# Side-chain changes in a nanobody against biotrophy-associated secreted protein 2

The starting design is a nanobody modelled against a surface formed mostly by loops of its target, the fungal biotrophy-associated secreted protein 2.

Target sequence: MVRVSTFAAILAMALSVTANVTPNDAGAKNVGTGNGQQFITGGCVNGTDCQSRCCAGNGENKGVCSNEVAANQNGKTGCGFEDPNKAQTVKEAKEQVKKQGF

Starting nanobody: EVQLVESGGGLVQPGGSLTLSCAASGFTFSTYYMAWYRQAPGKKRELVAGIDSYRVTSYMDSVKGRFTISRDNAKNSVYLQMNSLRAEDTAVYYCAAWTEGAHPKPYWGQGTLVTVSS

Structure prediction before any mutation:
Amino acid sequence: MVRVSTFAAILAMALSVTANVTPNDAGAKNVGTGNGQQFITGGCVNGTDCQSRCCAGNGENKGVCSNEVAANQNGKTGCGFEDPNKAQTVKEAKEQVKKQGF
Amino acid sequence: EVQLVESGGGLVQPGGSLTLSCAASGFTFSTYYMAWYRQAPGKKRELVAGIDSYRVTSYMDSVKGRFTISRDNAKNSVYLQMNSLRAEDTAVYYCAAWTEGAHPKPYWGQGTLVTVSS
């Protein structure tokens, strides 16, 4: 006679946690300058930092410079971001410049 | 393996021209921001020019009108045309590449030396 064994296999799929994009540290010296020199992927406190004039929020109150066609990709929330903690963001960027040497 | 290989550096007289090339492999070139940095002896590395995946360009002020960055996505290459060279342009020039992500880290080439001297 055939015995019947029932095993419930619970396959726990590892959830991929997609971290939000973060500012590219190579651009730290250009954060908060208002001079339009920040390149795409570099940090920004608003669009006046960016060559593109588009500062896209990353969903965690940080901005990255983007062009308009990509401003909603990778979790970005569209142009027009204004950093709510500009002074702290600029301070952190200056500390990063000191740490990396450029 | 990601590789960036610069070429085209050399000795040139003031007022002369050079074209730097950077051949890239190991990543999807067309989606990356590409840039040229330079570092003169005893100086901090500085961004010279950048070009994004939509070919929007940027330049440091002292090279505007003299240098032109371009890219050829079919050849996975980025170029820096340097005209009207001056002694202060003497440096090791580095190709750099990155894209968006959590904690993006630029890839760097080994550098190519440009010397502007009589």
């Amino acid at each position: 006679m055939v015995r019947v064994s029932t095993f419930a296999a619970i396959l726990a799929m590892a959830l991929s946690v997609t971290a939000n994009v973060t500012p590219n540290d190579a651009g730290a010296k250009n954060v908060g300058t208002g001079n339009g020199q920040q390149f795409i992927t570099g940090g920004c406190v608003n669009g006046t930092d960016c060559q593109s004039r588009c500062c896209a929020g990353n969903g965690e109150n940080k901005g990255v410079c983007s062009n308009e066609v990509a401003a909603n990709q990778n979790g970005k929330t569209g142009c027009g971001f204004e950093d709510p903690n500009k002074a702290q963001t600029v301070k952190e960027a200056k500390e990063q410049v000191k740490k990396q040497g450029f | 393996e990601v590789q960036l290989v610069e070429s085209g550096g050399g000795l040139v007289q003031p007022g002369g021209s050079l074209t730097l090339s950077c051949a890239a492999s190991g990543f999807t070139f067309s989606t990356y921001y590409m840039a040229w940095y330079r570092q003169a002896p005893g100086k901090k590395r500085e961004l010279v020019a950048g070009i994004d995946s939509y070919r929007v360009t940027s330049y440091m002020d002292s090279v505007k009108g003299r240098f032109t960055i371009s890219r050829d996505n079919a050849k996975n290459s980025v170029y820096l045309q340097m005209n009207s060279l001056r002694a202060e342009d003497t440096a090791v020039y580095y190709c750099a590449a990155w894209t968006e992500g959590a904690h993006p880290k630029p890839y760097w080439g080994q550098g190519t030396l440009v010397t502007v001297s009589s």

Every structure and outcome here is a computed view of the interface, not a laboratory measurement. Residues are numbered sequentially along each chain, without an antibody numbering scheme.

All three binding loops (CDRs) take part. Binder Tyr33, Asp52 and Trp98, with framework Leu47, gather around target Phe39, Ile40 and Thr41. Binder Tyr54 reaches target Val69, binder Glu100 pairs with target Lys76, and framework Trp108 rests on target Phe102. Each variant is built from and compared with the template, the best design so far.

## Tyr33→Gly

Binder Tyr33, in CDR1, lies against target Phe39 and Ile40. The model suggests that changing it to glycine leaves affinity lower than before. No reliable pose emerges, probably because removing the ring uncovers two hydrophobic target side chains and loosens the binder loop.

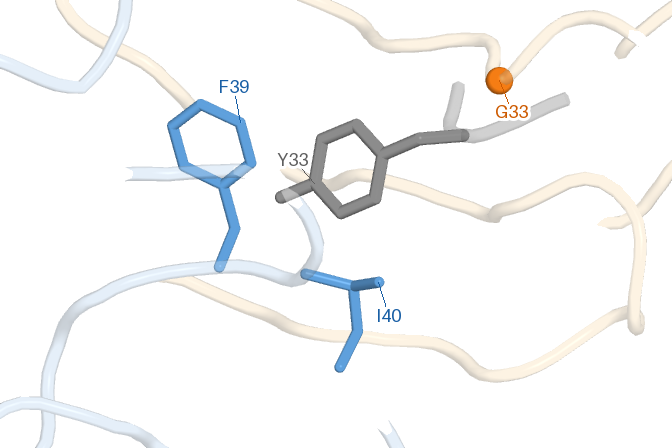
Tyr33→Gly beside target Phe39 and Ile40, with the old side chain gray, the new residue orange and the target blue. Only one of the repeated predictions is pictured each time, with dashes for its possible hydrogen bonds; the text counts only contacts that most of the models share.

## Asp52→Phe/His103→Ser

Binder Asp52, in CDR2, contacts target Ile40 and hydrogen-bonds to Asn67, while CDR3 His103 only grazes target Thr22. Our calculations indicate that the pair strongly disfavors complex formation. The binder cannot be placed with confidence. Phenylalanine's bulk and inability to keep the hydrogen bond are plausible causes, though the serine may contribute.

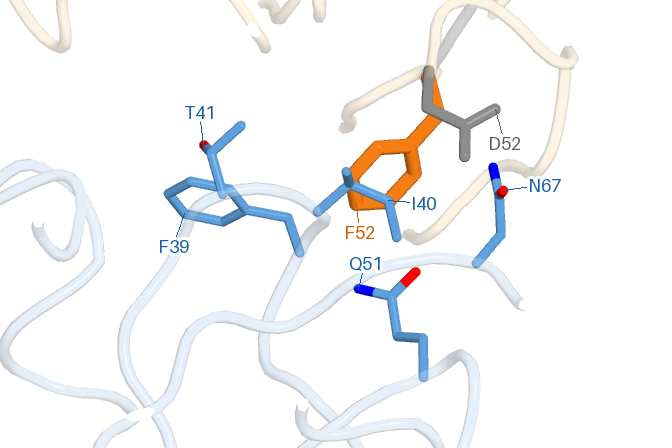
Asp52→Phe overlaid on the template pose, near target Ile40 and Asn67.

## Tyr33→Arg/Tyr54→Lys

Binder Tyr33 covers target Phe39 and Ile40, and CDR2 Tyr54 meets Val69 in a target helix. Replacing both with long, positive side chains is likely a major setback. No dependable complex is found, which suggests that flexible, charged groups substitute poorly for rings on these nonpolar patches.

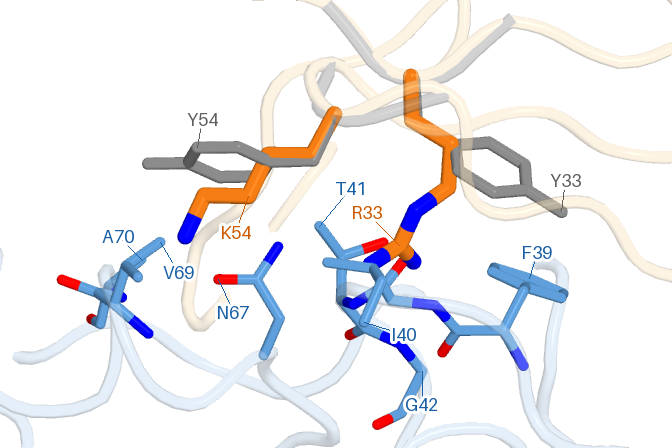
Tyr33→Arg/Tyr54→Lys overlaid on the template pose, near target Phe39, Ile40 and Val69.

## Glu100→Ser

Binder Glu100, in CDR3, touches target Val21 and Thr41, hydrogen-bonds to Asn74 and forms a salt bridge with Lys76. In essence, serine pushes predicted binding sharply downward. The pose becomes uncertain, presumably because serine has neither the reach nor the charge to hold these partners.

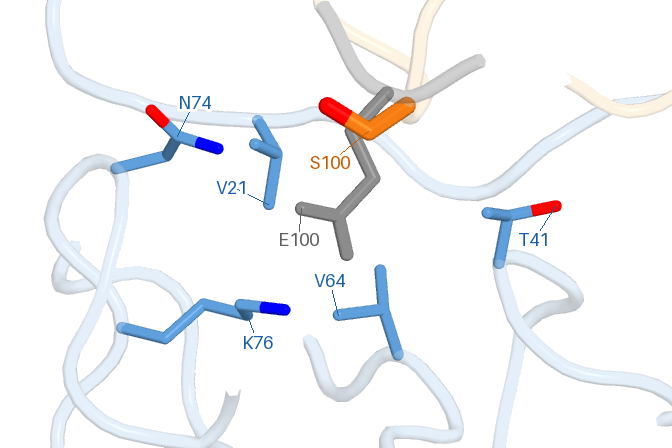
Glu100→Ser with target Val21, Thr41, Asn74 and Lys76.

## Ala102→Asp/Pro104→Leu

In CDR3, Ala102 brushes target Ala19, Asn20 and Thr22, and binder Pro104 rests on target Asn24. The short verdict on this pair is that binding is likely worse. There is no trustworthy pose to inspect; the added charge or the loss of proline's rigidity could be responsible.

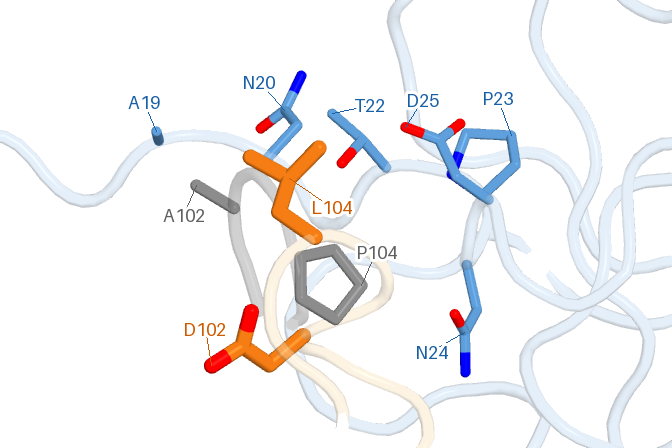
Ala102→Asp/Pro104→Leu overlaid on the template pose, near target Ala19, Asn20, Thr22 and Asn24.

## Trp98→Ile/Pro106→Asn

Binder Trp98, in CDR3, contacts target Asn24, Phe39 and Thr41, hydrogen-bonding to the last. Binder Pro106 lightly touches target Asn24 and Ala26. This variant gives a large predicted affinity gain and replaces the starting design as the template.

Ile98 keeps only the packing against target Thr41, and Asn106 settles against target Asn24. Binder Glu100 trades its bonds to target Asn74 and Lys76 for a backbone hydrogen bond to Lys76, and binder Gly101 loses its backbone bond to target Thr22. Binder Ala102 now meets target Asn58, and framework Lys44 meets target Gly101. A smaller side chain and a freer backbone may let CDR3 reseat, but neither change can be credited alone.

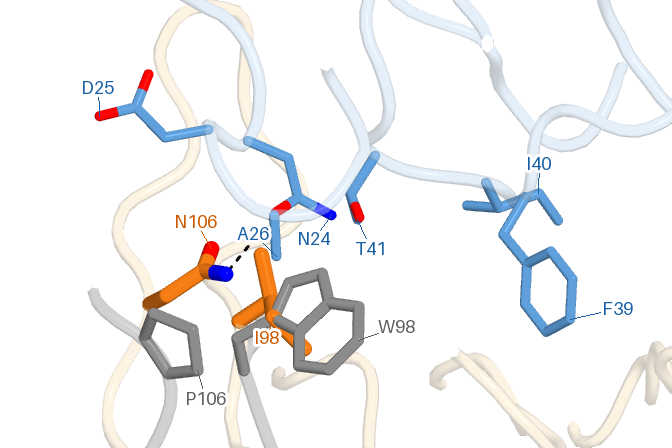
Trp98→Ile/Pro106→Asn with target Asn24, Ala26, Phe39 and Thr41.

## Tyr54→Thr

In the new template, binder Tyr54 lies across target Val69 and Ala70 and hydrogen-bonds to Gln73. The model suggests that threonine lowers affinity. Thr54 bonds to target Asn67 instead, which apparently does not repay the loss of the ring's packing and its bond to Gln73.

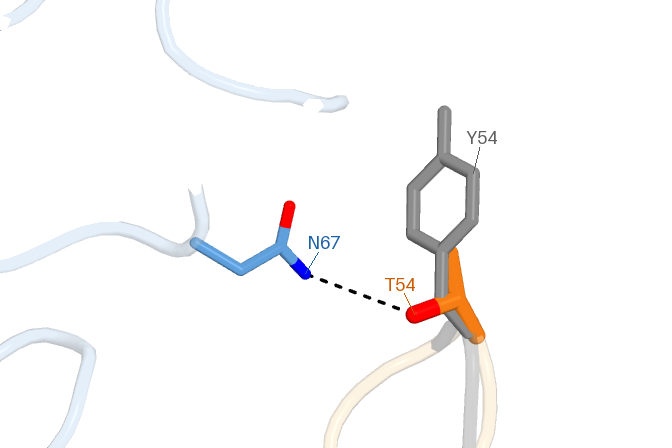
Tyr54→Thr near target Asn67, with the template overlaid on the variant's pose.

## Gly50→Ser

Binder Gly50, in CDR2, makes only glancing contact with target Phe39. Our calculations indicate that serine here strongly disfavors the complex. No convincing pose results. There may be no room for a side chain, or the binder may need glycine's backbone freedom.

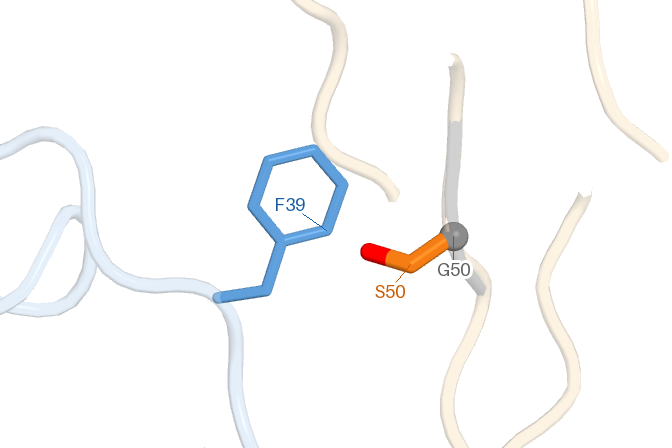
Gly50→Ser overlaid on the template pose, beside target Phe39.

## Ile98→Thr/Ala102→His

Binder Ile98 rests on target Thr41. Binder Ala102 fits against target Asn58 and Gly75 and shares a backbone hydrogen bond with Asn74. The double change is likely a large setback.

The pose shifts: Thr98 bonds to target Asn24, His102 merely skims target Ala19, Asn20 and Thr22, and binder Lys44 and Glu100 lose contacts. New ones, including binder Asp61 to target Gln37, seem not to compensate. Histidine may be too large for alanine's niche, and threonine too polar to replace isoleucine.

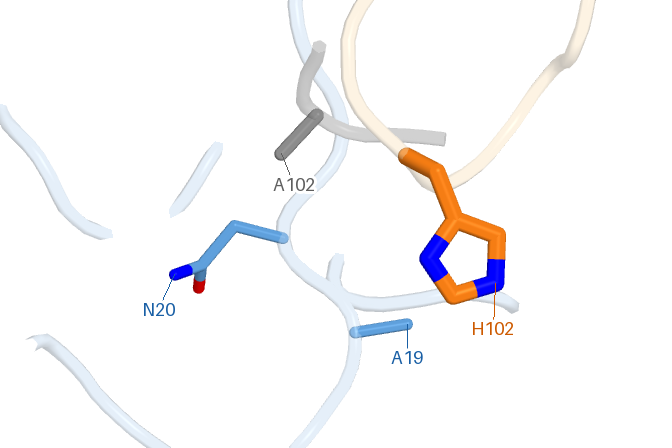
Ala102→His near target Ala19 and Asn20, with the template overlaid on the variant's pose.

## Asp52→Glu

Binder Asp52 still touches target Ile40 and bonds to Asn67; glutamate keeps its charge and adds one methylene. Put simply, the change drives predicted binding steeply downward. The model settles on no clear pose, suggesting that this site depends on side-chain length and that charge alone is insufficient.

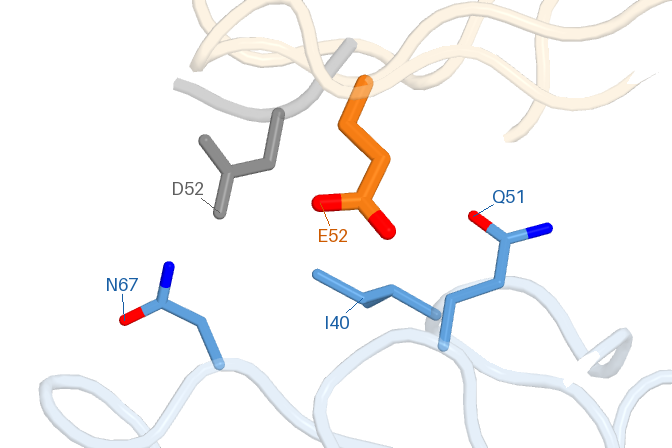
Asp52→Glu with target Ile40, Gln51 and Asn67.

## Gly50→Tyr/Ser58→Val

Binder Gly50 sits at the edge of target Phe39, while CDR2 Ser58 leans on that ring and hydrogen-bonds to target Gln51. In short, this pair likely binds far worse.

Tyr50 scarcely engages target Phe39 and Ile40, and Val58 makes no lasting contact. In the shifted pose, binder Glu100 regains its salt bridge, but binder Asp52 leaves target Ile40 and binder Tyr54 leaves target Val69 and Gln73. The new ring may wedge CDR2 away, while valine cannot supply serine's hydrogen bond.

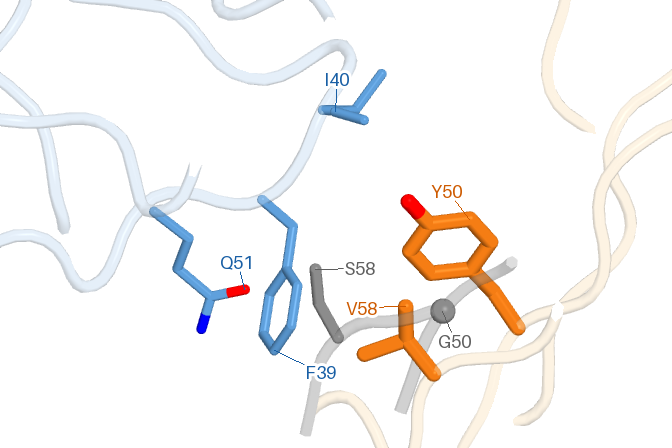
Gly50→Tyr/Ser58→Val with target Phe39, Ile40 and Gln51.

## Pro104→Ala

Binder Pro104 sits against Thr41 and Val64, both in target strands. The alanine variant shows a large predicted affinity loss. Its placement is unreliable, perhaps because proline's ring both fills this space and holds CDR3 in shape.

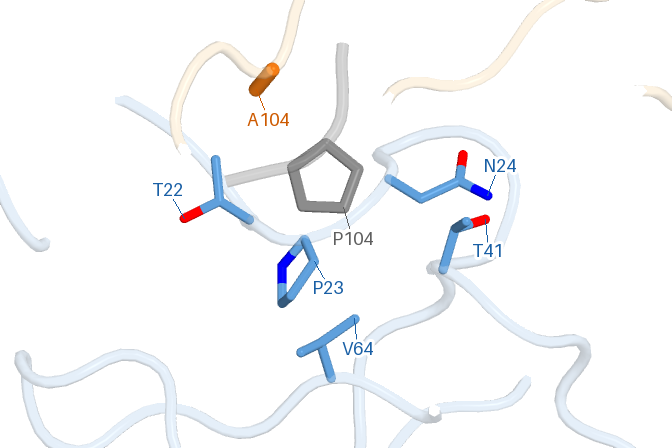
Pro104→Ala overlaid on the template pose, near target Asn24, Thr41 and Val64.

## Asn106→Ile

Binder Asn106 lies against target Asn24. The model suggests that isoleucine leaves affinity about where it was, so the template keeps asparagine. Ile106 only brushes target Asn24 and Ala26, while binder Ala102 gains contact with target Lys76. The amide at position 106 therefore appears dispensable.

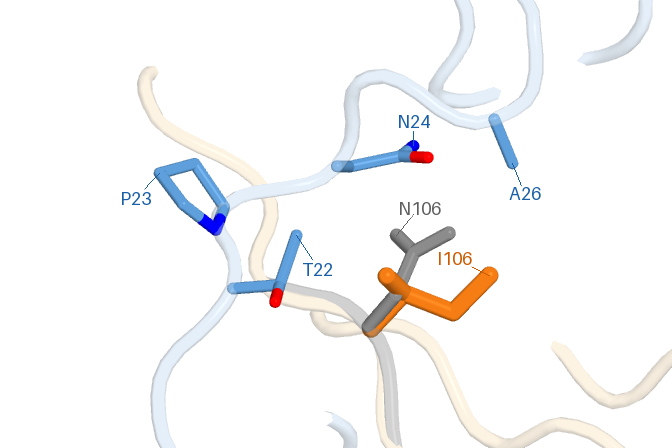
Asn106→Ile near target Asn24 and Ala26, with the template overlaid on the variant's pose.

## Tyr33→Ile/Glu100→Ser

In this template, binder Tyr33 covers target Ile40 and Thr41, and binder Glu100 makes a backbone hydrogen bond to target Lys76. Our calculations indicate that changing both weighs heavily against complex formation.

Ile33 retains only target Thr41, and Ser100 has no stable partner. Binder Ser58 loses its bond to target Gln51, although binder Tyr59 and Asp61 gain bonds. Reduced cover of target Ile40 and release of Lys76 may both contribute.

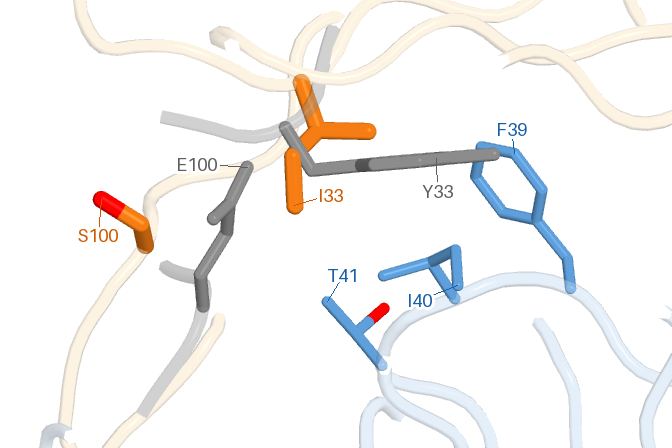
Tyr33→Ile/Glu100→Ser with target Phe39, Ile40 and Thr41.

## Ala102→Trp

Binder Ala102 contacts target Asn58 and Gly75, its backbone bonded to that of target Asn74. Tryptophan here is likely a severe setback. No well-defined complex remains, probably because an indole cannot fit where the two backbones approach so closely.

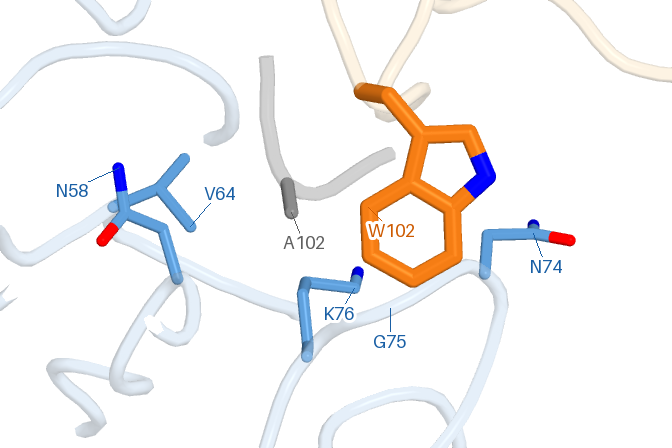
Ala102→Trp overlaid on the template pose, near target Asn58, Asn74 and Gly75.

## Ser58→Asp

Binder Ser58 touches target Phe39 and hydrogen-bonds to Gln51. In essence, aspartate pushes predicted binding upward, and this variant becomes the template.

Asp58 lies against both target residues and hydrogen-bonds to the backbone of target Ile40. Nearby, binder Val56 gains contact with target Ile40, binder Tyr59 makes a backbone bond to target Gln51, and binder Asp61 bonds to target Gln37. The carboxylate probably reaches a backbone amide that serine cannot, steadying this edge of the interface.

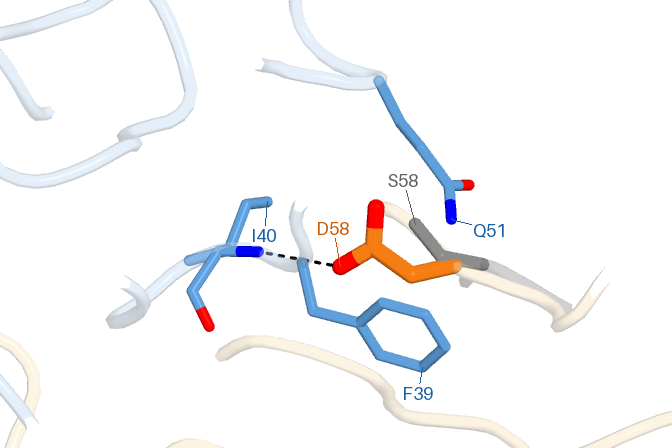
Ser58→Asp with target Phe39, Ile40 and Gln51.

## Tyr33→Trp/Val56→Ile

Binder Tyr33 rests on target Ile40 and Thr41, and CDR2 Val56 on target Ile40 and Asn67. Briefly, enlarging both likely makes binding much worse. The model finds no secure placement. Crowding around target Ile40 is a reasonable explanation, though the two effects cannot be separated.

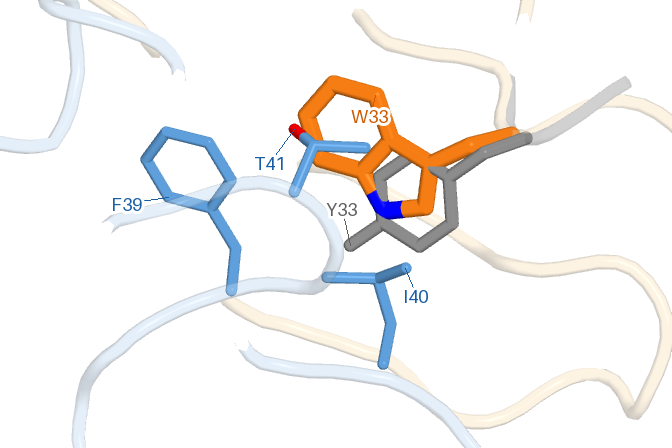
Tyr33→Trp with target Phe39, Ile40 and Thr41.

## Ser58→Asp/Trp98→Ile/Pro106→Asn

The best design of the series carries these three changes. Its interface is modelled with confidence, and it is predicted to bind far better than the start.

Final nanobody: EVQLVESGGGLVQPGGSLTLSCAASGFTFSTYYMAWYRQAPGKKRELVAGIDSYRVTDYMDSVKGRFTISRDNAKNSVYLQMNSLRAEDTAVYYCAAITEGAHPKNYWGQGTLVTVSS

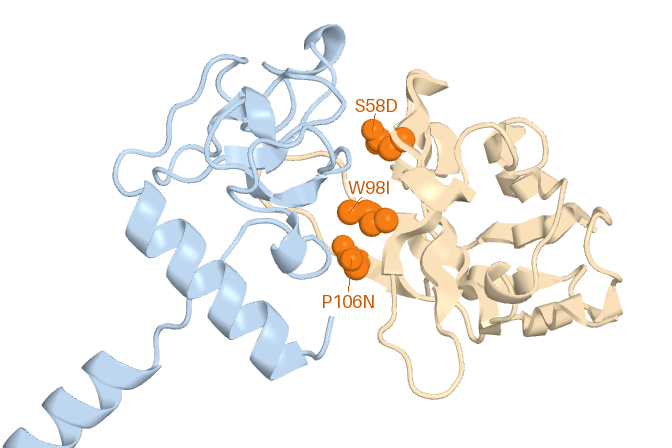
The final complex, with the target pale blue, the binder pale orange and the side chains of binder Asp58, Ile98 and Asn106 as orange spheres.

## What this target wants from a binder

The predictions favor a close fit around target Phe39, Ile40 and Thr41. On the binder, that means tyrosine at 33, glycine at 50 and short carboxylates at 52 and 58, which bond to target Asn67 and the Ile40 backbone respectively. Binder Leu47 and Val56 add nonpolar contact, and tyrosine at 54 extends the interface to target Val69, Ala70 and Gln73.

In CDR3, they favor isoleucine at 98, tested together with replacement of Pro106, followed by glutamate at 100, a small alanine at 102 and proline at 104. Binder position 106 accepts asparagine or isoleucine about equally.

The predictions argue against adding bulk at binder positions 50, 52 and 102, removing the rings at 33, 54 and 104, or shortening Glu100 to serine. Even conservative-looking changes, such as Asp52→Glu and Gly50→Ser, carry large predicted costs on this surface.